# Helical recognition of a putative pre-16S rRNA nuclease

The target was a putative pre-16S rRNA nuclease from Eubacteriales, and the binder a 72-residue helical miniprotein. All structures and binding outcomes here were predicted from models; none was measured.

Target sequence: MRILALDYGSKTVGLAITDPLGIIVQPLKTIWREREGKLRKTVEEIQETCKEYQVEELVLGYPCHMDGSEGERVERVLAFQEMLQKKIELPIHLYDERLSTMEAEEILRENGVPKDRQKEVLDQVAAQVILEDYLRNREEG

Starting binder: MSVLGEVFFELQKAFRKVVIRKMVKGESDEEAVREFRRLAKEVVKEYEKELSDSAKERVEKVIRRMEEEIRQ

Folding the sequences together gives this model.
Amino acid sequence: MRILALDYGSKTVGLAITDPLGIIVQPLKTIWREREGKLRKTVEEIQETCKEYQVEELVLGYPCHMDGSEGERVERVLAFQEMLQKKIELPIHLYDERLSTMEAEEILRENGVPKDRQKEVLDQVAAQVILEDYLRNREEG
Amino acid sequence: MSVLGEVFFELQKAFRKVVIRKMVKGESDEEAVREFRRLAKEVVKEYEKELSDSAKERVEKVIRRMEEEIRQ
């Protein structure tokens, strides 16, 4: 079962994916865009990725606690989810990712990744953390 | 979380560490596999007394698959 995780950012979406058995989690890529609201090509690339890898499920990082600034981020993630759902007929599960970027930054520091190199992989590693945590907390019968 | 689940989670963390280093530092597939094997042996050693023979076989199967993924 291939699962694709998405880390929505202001100008990026980080992608991570499972192997066909849903056991091993790998970083996949980062999709870049010019502006936060310019999502059409991003959604199309995600749709193509889902087809290429025969993805059966998506996991979208979702900040579930709100204050004024966080409320705007939540609304943008929910709008992104709706855009995805119009083009992709797969289940999209929201997963609480409040700490995923901070955890990804810590992982990169602990592995000795220089700060100037961290930007290259940060969003993919954040998506990887989301997917790892999703799988760990998911009950399977 | 079961003991087997704990082992798989620790293996996933070791796998992640090695894949990140390969992506950023340009290590060869074989350098990355050697480091992963070292980390995986440490994980297995920590849990070996708590694993049945069948669980050990499942763990070794996943380790080999992780090595294959590193080479891709």
């Amino acid at each position: 079962m291939r699962i694709l995780a998405l880390d929505y950012g202001s100008k990026t979406v980080g992608l991570a994916i499972t192997d066909p058995l849903g056991i091993i989690v790998q970083p996949l890529k980062t999709i870049w865009r010019e502006r936060e609201g310019k999502l059409r090509k991003t959604v199309e690339e995600i749709q193509e990725t889902c087809k290429e890898y025969q993805v059966e499920e998506l996991v979208l990082g979702y900040p579930c606690h709100m204050d004024g600034s966080e409320g705007e981020r939540v609304e943008r993630v929910l709008a992104f989810q709706e855009m995805l759902q119009k083009k992709i007929e797969l289940p999209i599960h929201l997963y609480d990712e409040r700490l995923s970027t901070m955890e990804a930054e810590e992982i990169l520091r602990e592995n000795g990744v220089p700060k100037d190199r961290q930007k290259e992989v940060l969003d993919q590693v954040a998506a990887q953390v989301i997917l790892e945590d999703y799988l760990r907390n998911r009950e399977e019968g | 979380m079961s003991v087997l689940g704990e082992v798989f989670f620790e293996l996933q963390k070791a796998f992640r560490k090695v894949v990140i280093r390969k992506m950023v530092k340009g290590e060869s597939d074989e350098e990355a596999v050697r480091e992963f094997r070292r980390l995986a042996k440490e994980v297995v050693k920590e849990y070996e007394k708590e694993l049945s023979d069948s669980a050990k076989e499942r763990v070794e199967k996943v380790i080999r698959r992780m090595e294959e993924e590193i080479r891709q």

The binder's first helix lay across the target's strand at Val25–Pro27 and a helical surface running from Ile107 to Arg136. Its third helix covered the target's Asp19–Ile24 loop and reached Gln26. Each step was compared with the incumbent, the best design so far.

## Step 1

Glycine went in place of Arg65, which paired with target Asp19, and phenylalanine in place of Glu69, which hydrogen-bonded to target Gln26. Predicted affinity fell. Phe69 rested against target Gln26 and Pro27, apparently too little to repay two lost polar links.

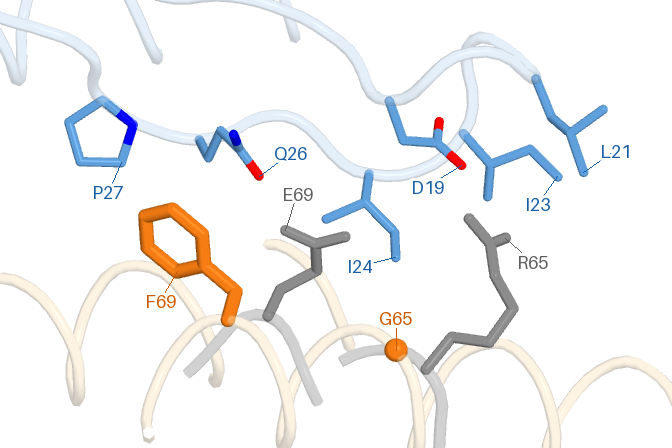
Glycine at 65 and phenylalanine at 69 near target Asp19 and Gln26, with old side chains gray, new ones orange and target residues blue. These views use one predicted model apiece and draw its polar contacts as dashes; the text follows the consensus of the predictions, so the two can differ.

## Step 2

Histidine was put in place of Met1, which touched target Arg136, and glycine in place of Val24, which met target Val113, Arg117 and Val121. Predicted affinity rose, making this the incumbent. His1 hydrogen-bonded to target Glu140, while Gly24 only grazed the surface. The new bond or relief of crowding may have helped.

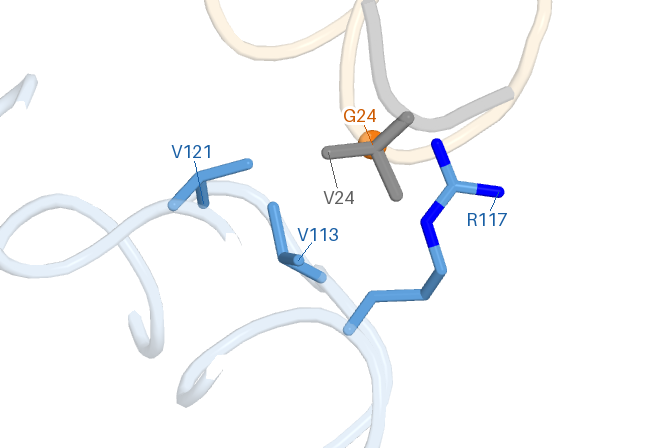
Glycine at 24 beside target Val113, Arg117 and Val121.

## Step 3

This step tried glutamate in place of Gln12, tyrosine in place of Phe15 and glutamine in place of Ile20. The originals contacted target Val25 and Glu132, Ile24 and Gln26, and Val125, respectively. Predicted affinity fell sharply, and no reliable binding geometry emerged. Charge repulsion from target Glu132 and polar groups at greasy contacts were plausible causes.

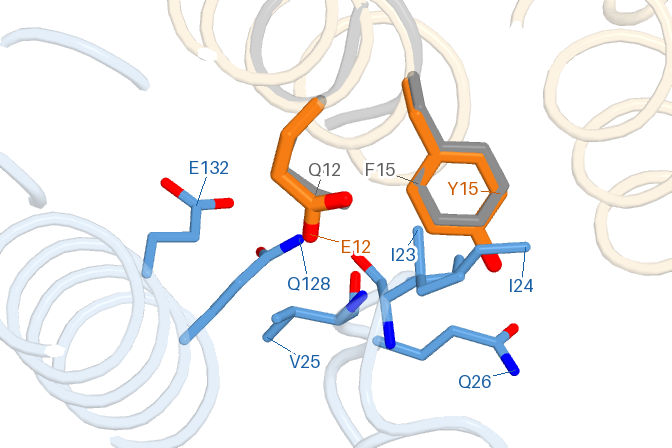
Glutamate at 12 and tyrosine at 15, overlaid on the incumbent's pose near target Val25 and Glu132.

## Step 4

Histidine went in place of noncontacting Gly5, valine in place of Phe15, and leucine in place of Val19, which lay against target Pro27. A large fall in predicted affinity followed. His5 merely brushed the target, and neither Val15 nor Leu19 held a contact, suggesting that the fit along the strand depended on shape as well as hydrophobicity.

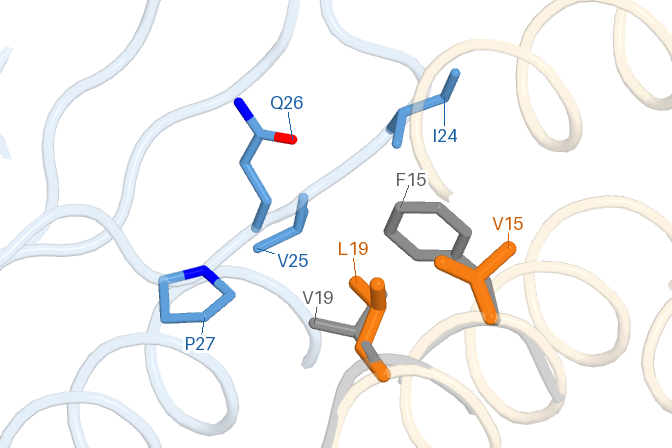
Valine at 15 and leucine at 19 near target Ile24–Pro27.

## Step 5

The mutations were leucine in place of noncontacting Glu6, asparagine in place of Gln12, phenylalanine in place of Arg65, and glutamine in place of Met66, a neighbor of target Ile24. Predicted affinity fell. Asn12 hydrogen-bonded to the target backbone at both Ile23 and Val25, but Phe65 could not keep the salt bridge to target Asp19, one possible cost among several.

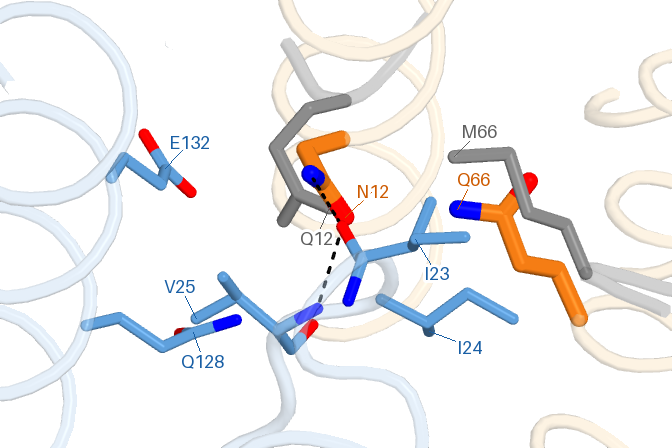
Asparagine at 12 and glutamine at 66 near target Ile23–Val25.

## Step 6

Glycine was put in place of Arg16, which paired with target Glu132, alongside glutamate in place of Ile20, lysine in place of Arg65 and aspartate in place of Glu69. Predicted affinity fell steeply, leaving no trustworthy pose. Removing a salt bridge while placing charge against target Val125 probably contributed.

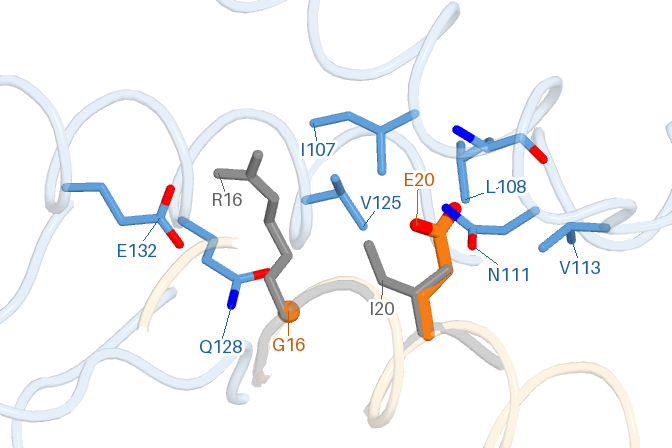
Glycine at 16 and glutamate at 20, overlaid on the incumbent's pose near target Val125 and Glu132.

## Step 7

Alanine went in place of both Phe15 and Val19, the residues covering target Ile24, Gln26 and Pro27. The fall in predicted affinity was large. Neither alanine kept a stable contact, presumably because a methyl group could not reach the strand.

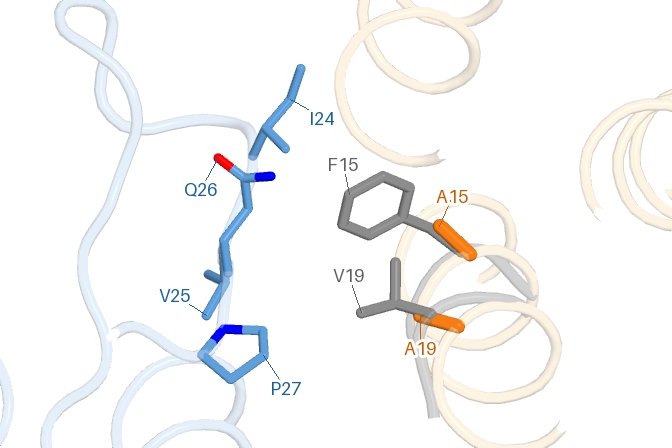
Alanines at 15 and 19 near target Ile24–Pro27.

## Step 8

This step tried lysine in place of Arg16, the partner of target Glu132, and phenylalanine in place of Gly24, which skimmed target Val113. Predicted affinity fell markedly. Lys16 kept the salt bridge and Phe24 gained packing, but binder Met23 lost its contact with target Pro27 and its backbone hydrogen bond to Arg117. The ring may have displaced the helix end, or lysine may have fitted less well.

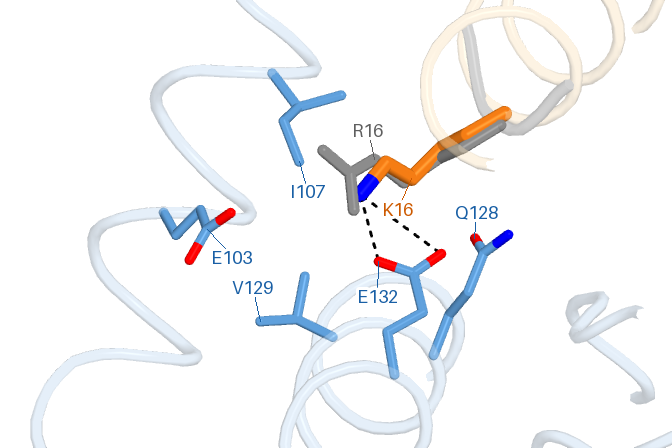
Lysine at 16 near target Ile107, Gln128 and Glu132.

## Step 9

Glutamine went in place of His1, bonded to target Glu140, with arginine in place of Lys17, which grazed target Asn111, and leucine in place of Gly24. Predicted affinity fell. Gln1 kept the bond and Leu24 reached target Val113 and Val121, but binder Met23 lost the same two contacts, again hinting at crowding.

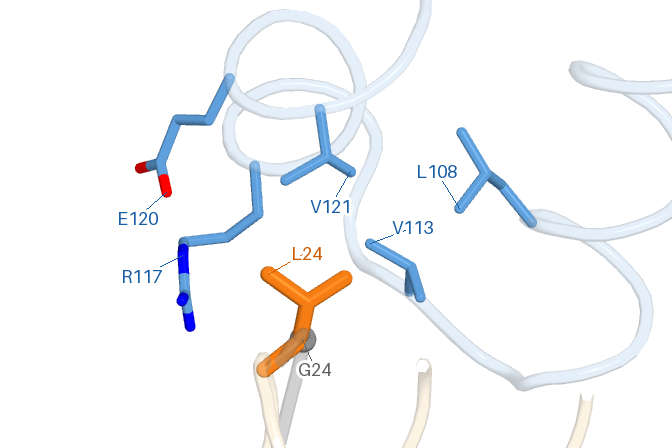
Leucine at 24 beside target Val113, Arg117 and Val121.

## Step 10

The mutations were serine in place of Glu6, methionine in place of Phe15, lysine in place of Arg16 and arginine in place of Ile20. The last three sites faced the target's strand, Glu132 and Val125. Predicted affinity fell a long way, with no dependable placement of the binder. Charge at hydrophobic position 20 was one suspect.

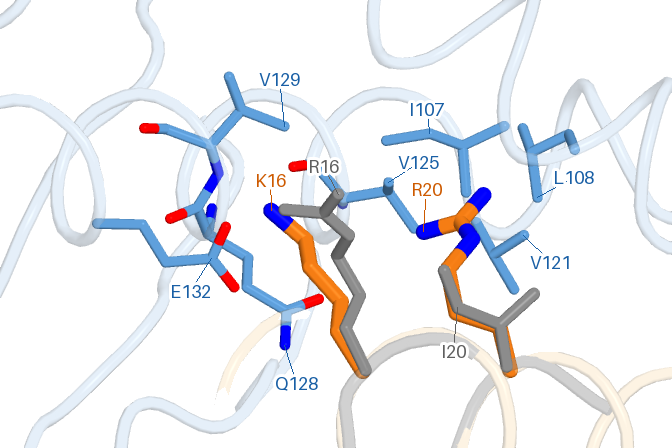
Lysine at 16 and arginine at 20, overlaid on the incumbent's pose near target Val125 and Glu132.

## Step 11

Arginine in place of Ile20, beside target Val125, came with alanine in place of Gly24 and aspartate in place of Glu69, the partner of target Gln26. Predicted affinity fell heavily, and the pose was uncertain. Every polar replacement at 20 had now accompanied this result, suggesting a need for hydrophobic packing.

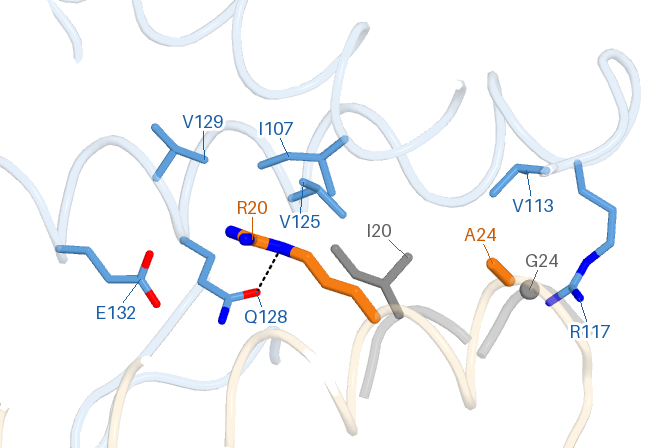
Arginine at 20 and alanine at 24 near target Val113 and Val125.

## Step 12

Asparagine went in place of Gln12, which hydrogen-bonded to target Val25 and Glu132, with arginine in place of Lys17 and leucine in place of Lys25, beside target Asn111 and Gly112. Predicted affinity rose, and all three were carried forward. Asn12 bonded to the target backbone at Ile23 and Val25, while Arg17 and Leu25 made only glancing contact. Binder Glu6 gained a salt bridge to target Arg136, and Phe8 and Phe9 gained packing. The shorter amide may have seated the helix better, though step 5 showed it was no guarantee.

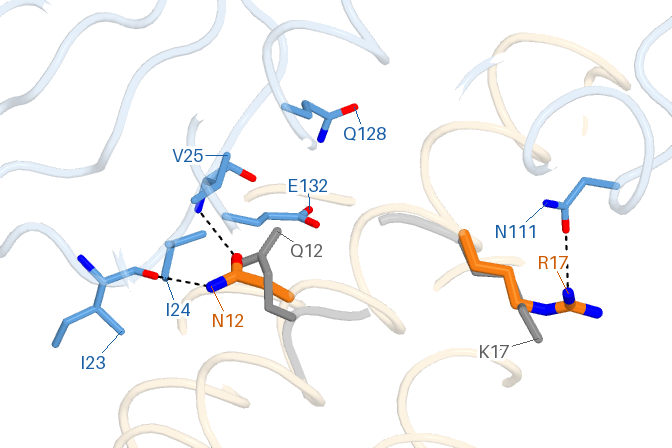
Asparagine at 12 and arginine at 17 near target Ile23, Val25 and Asn111.

## Step 13

Tryptophan was put in place of Phe8, which touched target Ile23, and arginine in place of Phe9, which lay against target Glu132 and Arg136. Predicted affinity fell sharply. Trp8 kept its contact. Arg9 paired with target Glu139 but sat near the like-charged Arg136, whose salt bridge to binder Glu6 disappeared, so repulsion seemed a likely factor.

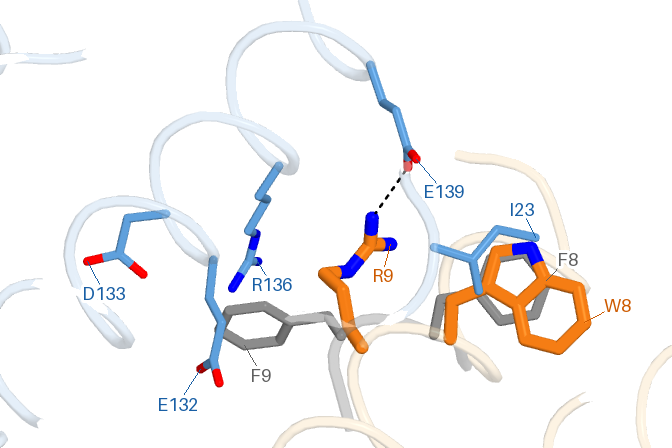
Tryptophan at 8 and arginine at 9 near target Ile23, Arg136 and Glu139.

## Step 14

This step tried tyrosine in place of Phe8, glutamine in place of Arg21, which touched target Asn111, alanine in place of Gly24, and glutamine in place of noncontacting Arg37. Predicted affinity rose, giving a new incumbent. Tyr8 stayed on target Ile23, Gln21 scarcely reached Asn111, and Ala24 settled against target Val113, while binder Met23 regained target Pro27. Alanine may have added packing and helix stability without crowding, although its share was not isolated.

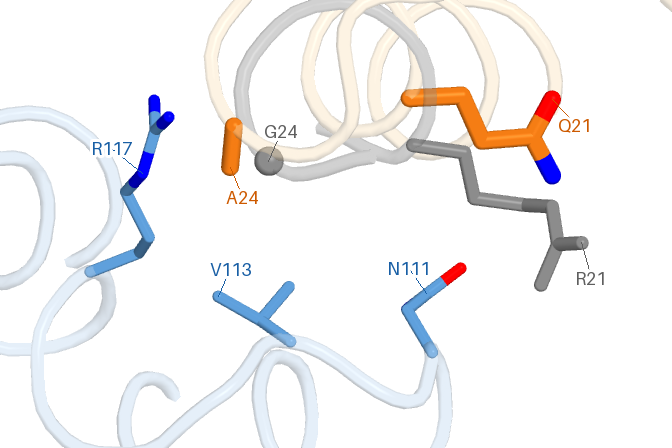
Glutamine at 21 and alanine at 24 near target Asn111 and Val113.

## Step 15

Tyrosine went in place of His1, now against target Arg136, and methionine in place of Arg16, the partner of target Glu132. Predicted affinity fell substantially. Tyr1 made no lasting contact. Met16 lay against target Ile107, Gln128 and Val129, which apparently could not make up for the salt bridge.

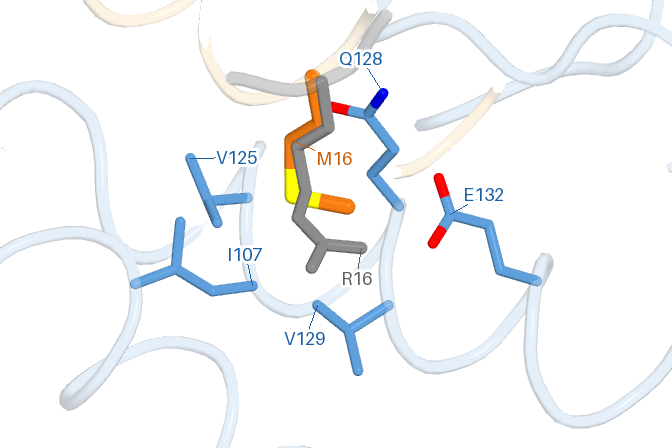
Methionine at 16 near target Ile107, Val129 and Glu132.

## Step 16

The mutations were isoleucine in place of Tyr8, beside target Ile23, and glutamate in place of Phe9, beside target Glu132 and Arg136. A steep fall in predicted affinity followed. Ile8 kept its contact, and Glu9 paired with Arg136 while binder Glu6 lost that pairing. With either charge at 9 faring poorly, the ring's packing probably mattered.

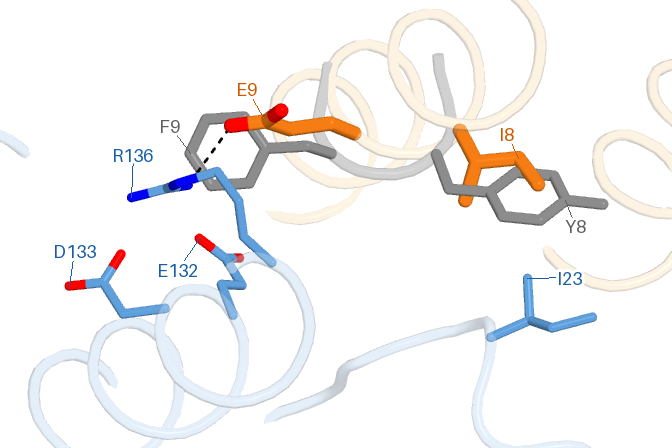
Isoleucine at 8 and glutamate at 9 near target Ile23 and Arg136.

## Step 17

Tryptophan went in place of Tyr8, glutamine in place of Arg17, and phenylalanine in place of Ile20, which now met target Leu108, Asn111 and Val125. Predicted affinity fell. Trp8 and Gln17 kept their predecessors' contacts. Phe20 held Leu108 and Val125 but lost Asn111, and binder Met23 left target Pro27, perhaps because the ring was too bulky.

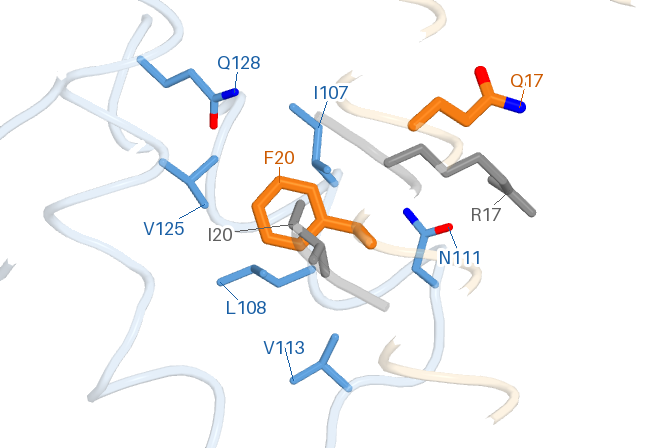
Glutamine at 17 and phenylalanine at 20 near target Leu108, Asn111 and Val125.

## What the target favored

The best design came from step 14 and combined the mutations of steps 2, 12 and 14. Its modeled interface was confident, and its predicted affinity far exceeded that of the start.

Final binder: HSVLGEVYFELNKAFRRVVIQKMALGESDEEAVREFQRLAKEVVKEYEKELSDSAKERVEKVIRRMEEEIRQ

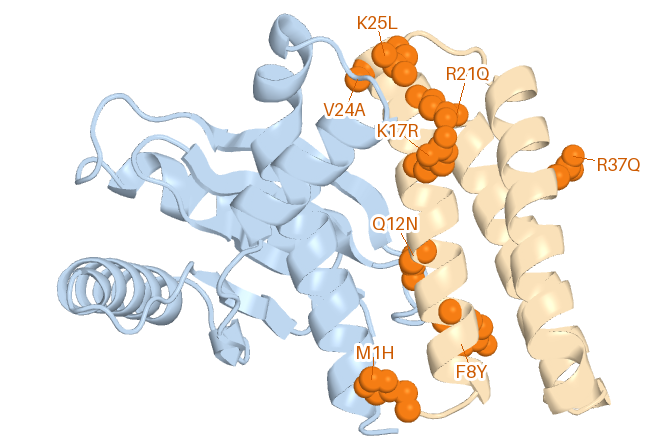
The final complex, with the target pale blue, the binder pale orange and side chains differing from the start as orange spheres.

Because mutations always came in groups, preferences at single positions remained inferences. The predictions favored a first helix with hydrophobic packing from Phe15 and Val19 on the target's Ile24–Pro27 stretch, Ile20 on target Leu108 and Val125, and Met23 on target Pro27 and Val121. Rings at 8 and 9 suited target Ile23 and the Glu132/Arg136 surface, and a small residue at 24 suited target Val113.

They also favored a short neutral amide at 12 for the target backbone, Arg16 for target Glu132, and, on the third helix, Arg65 and Glu69 for target Asp19 and Gln26. The changes to avoid, by these predictions, were charge at 9, polar side chains at 20, bulk at 24, and replacement of Phe15 or Arg16.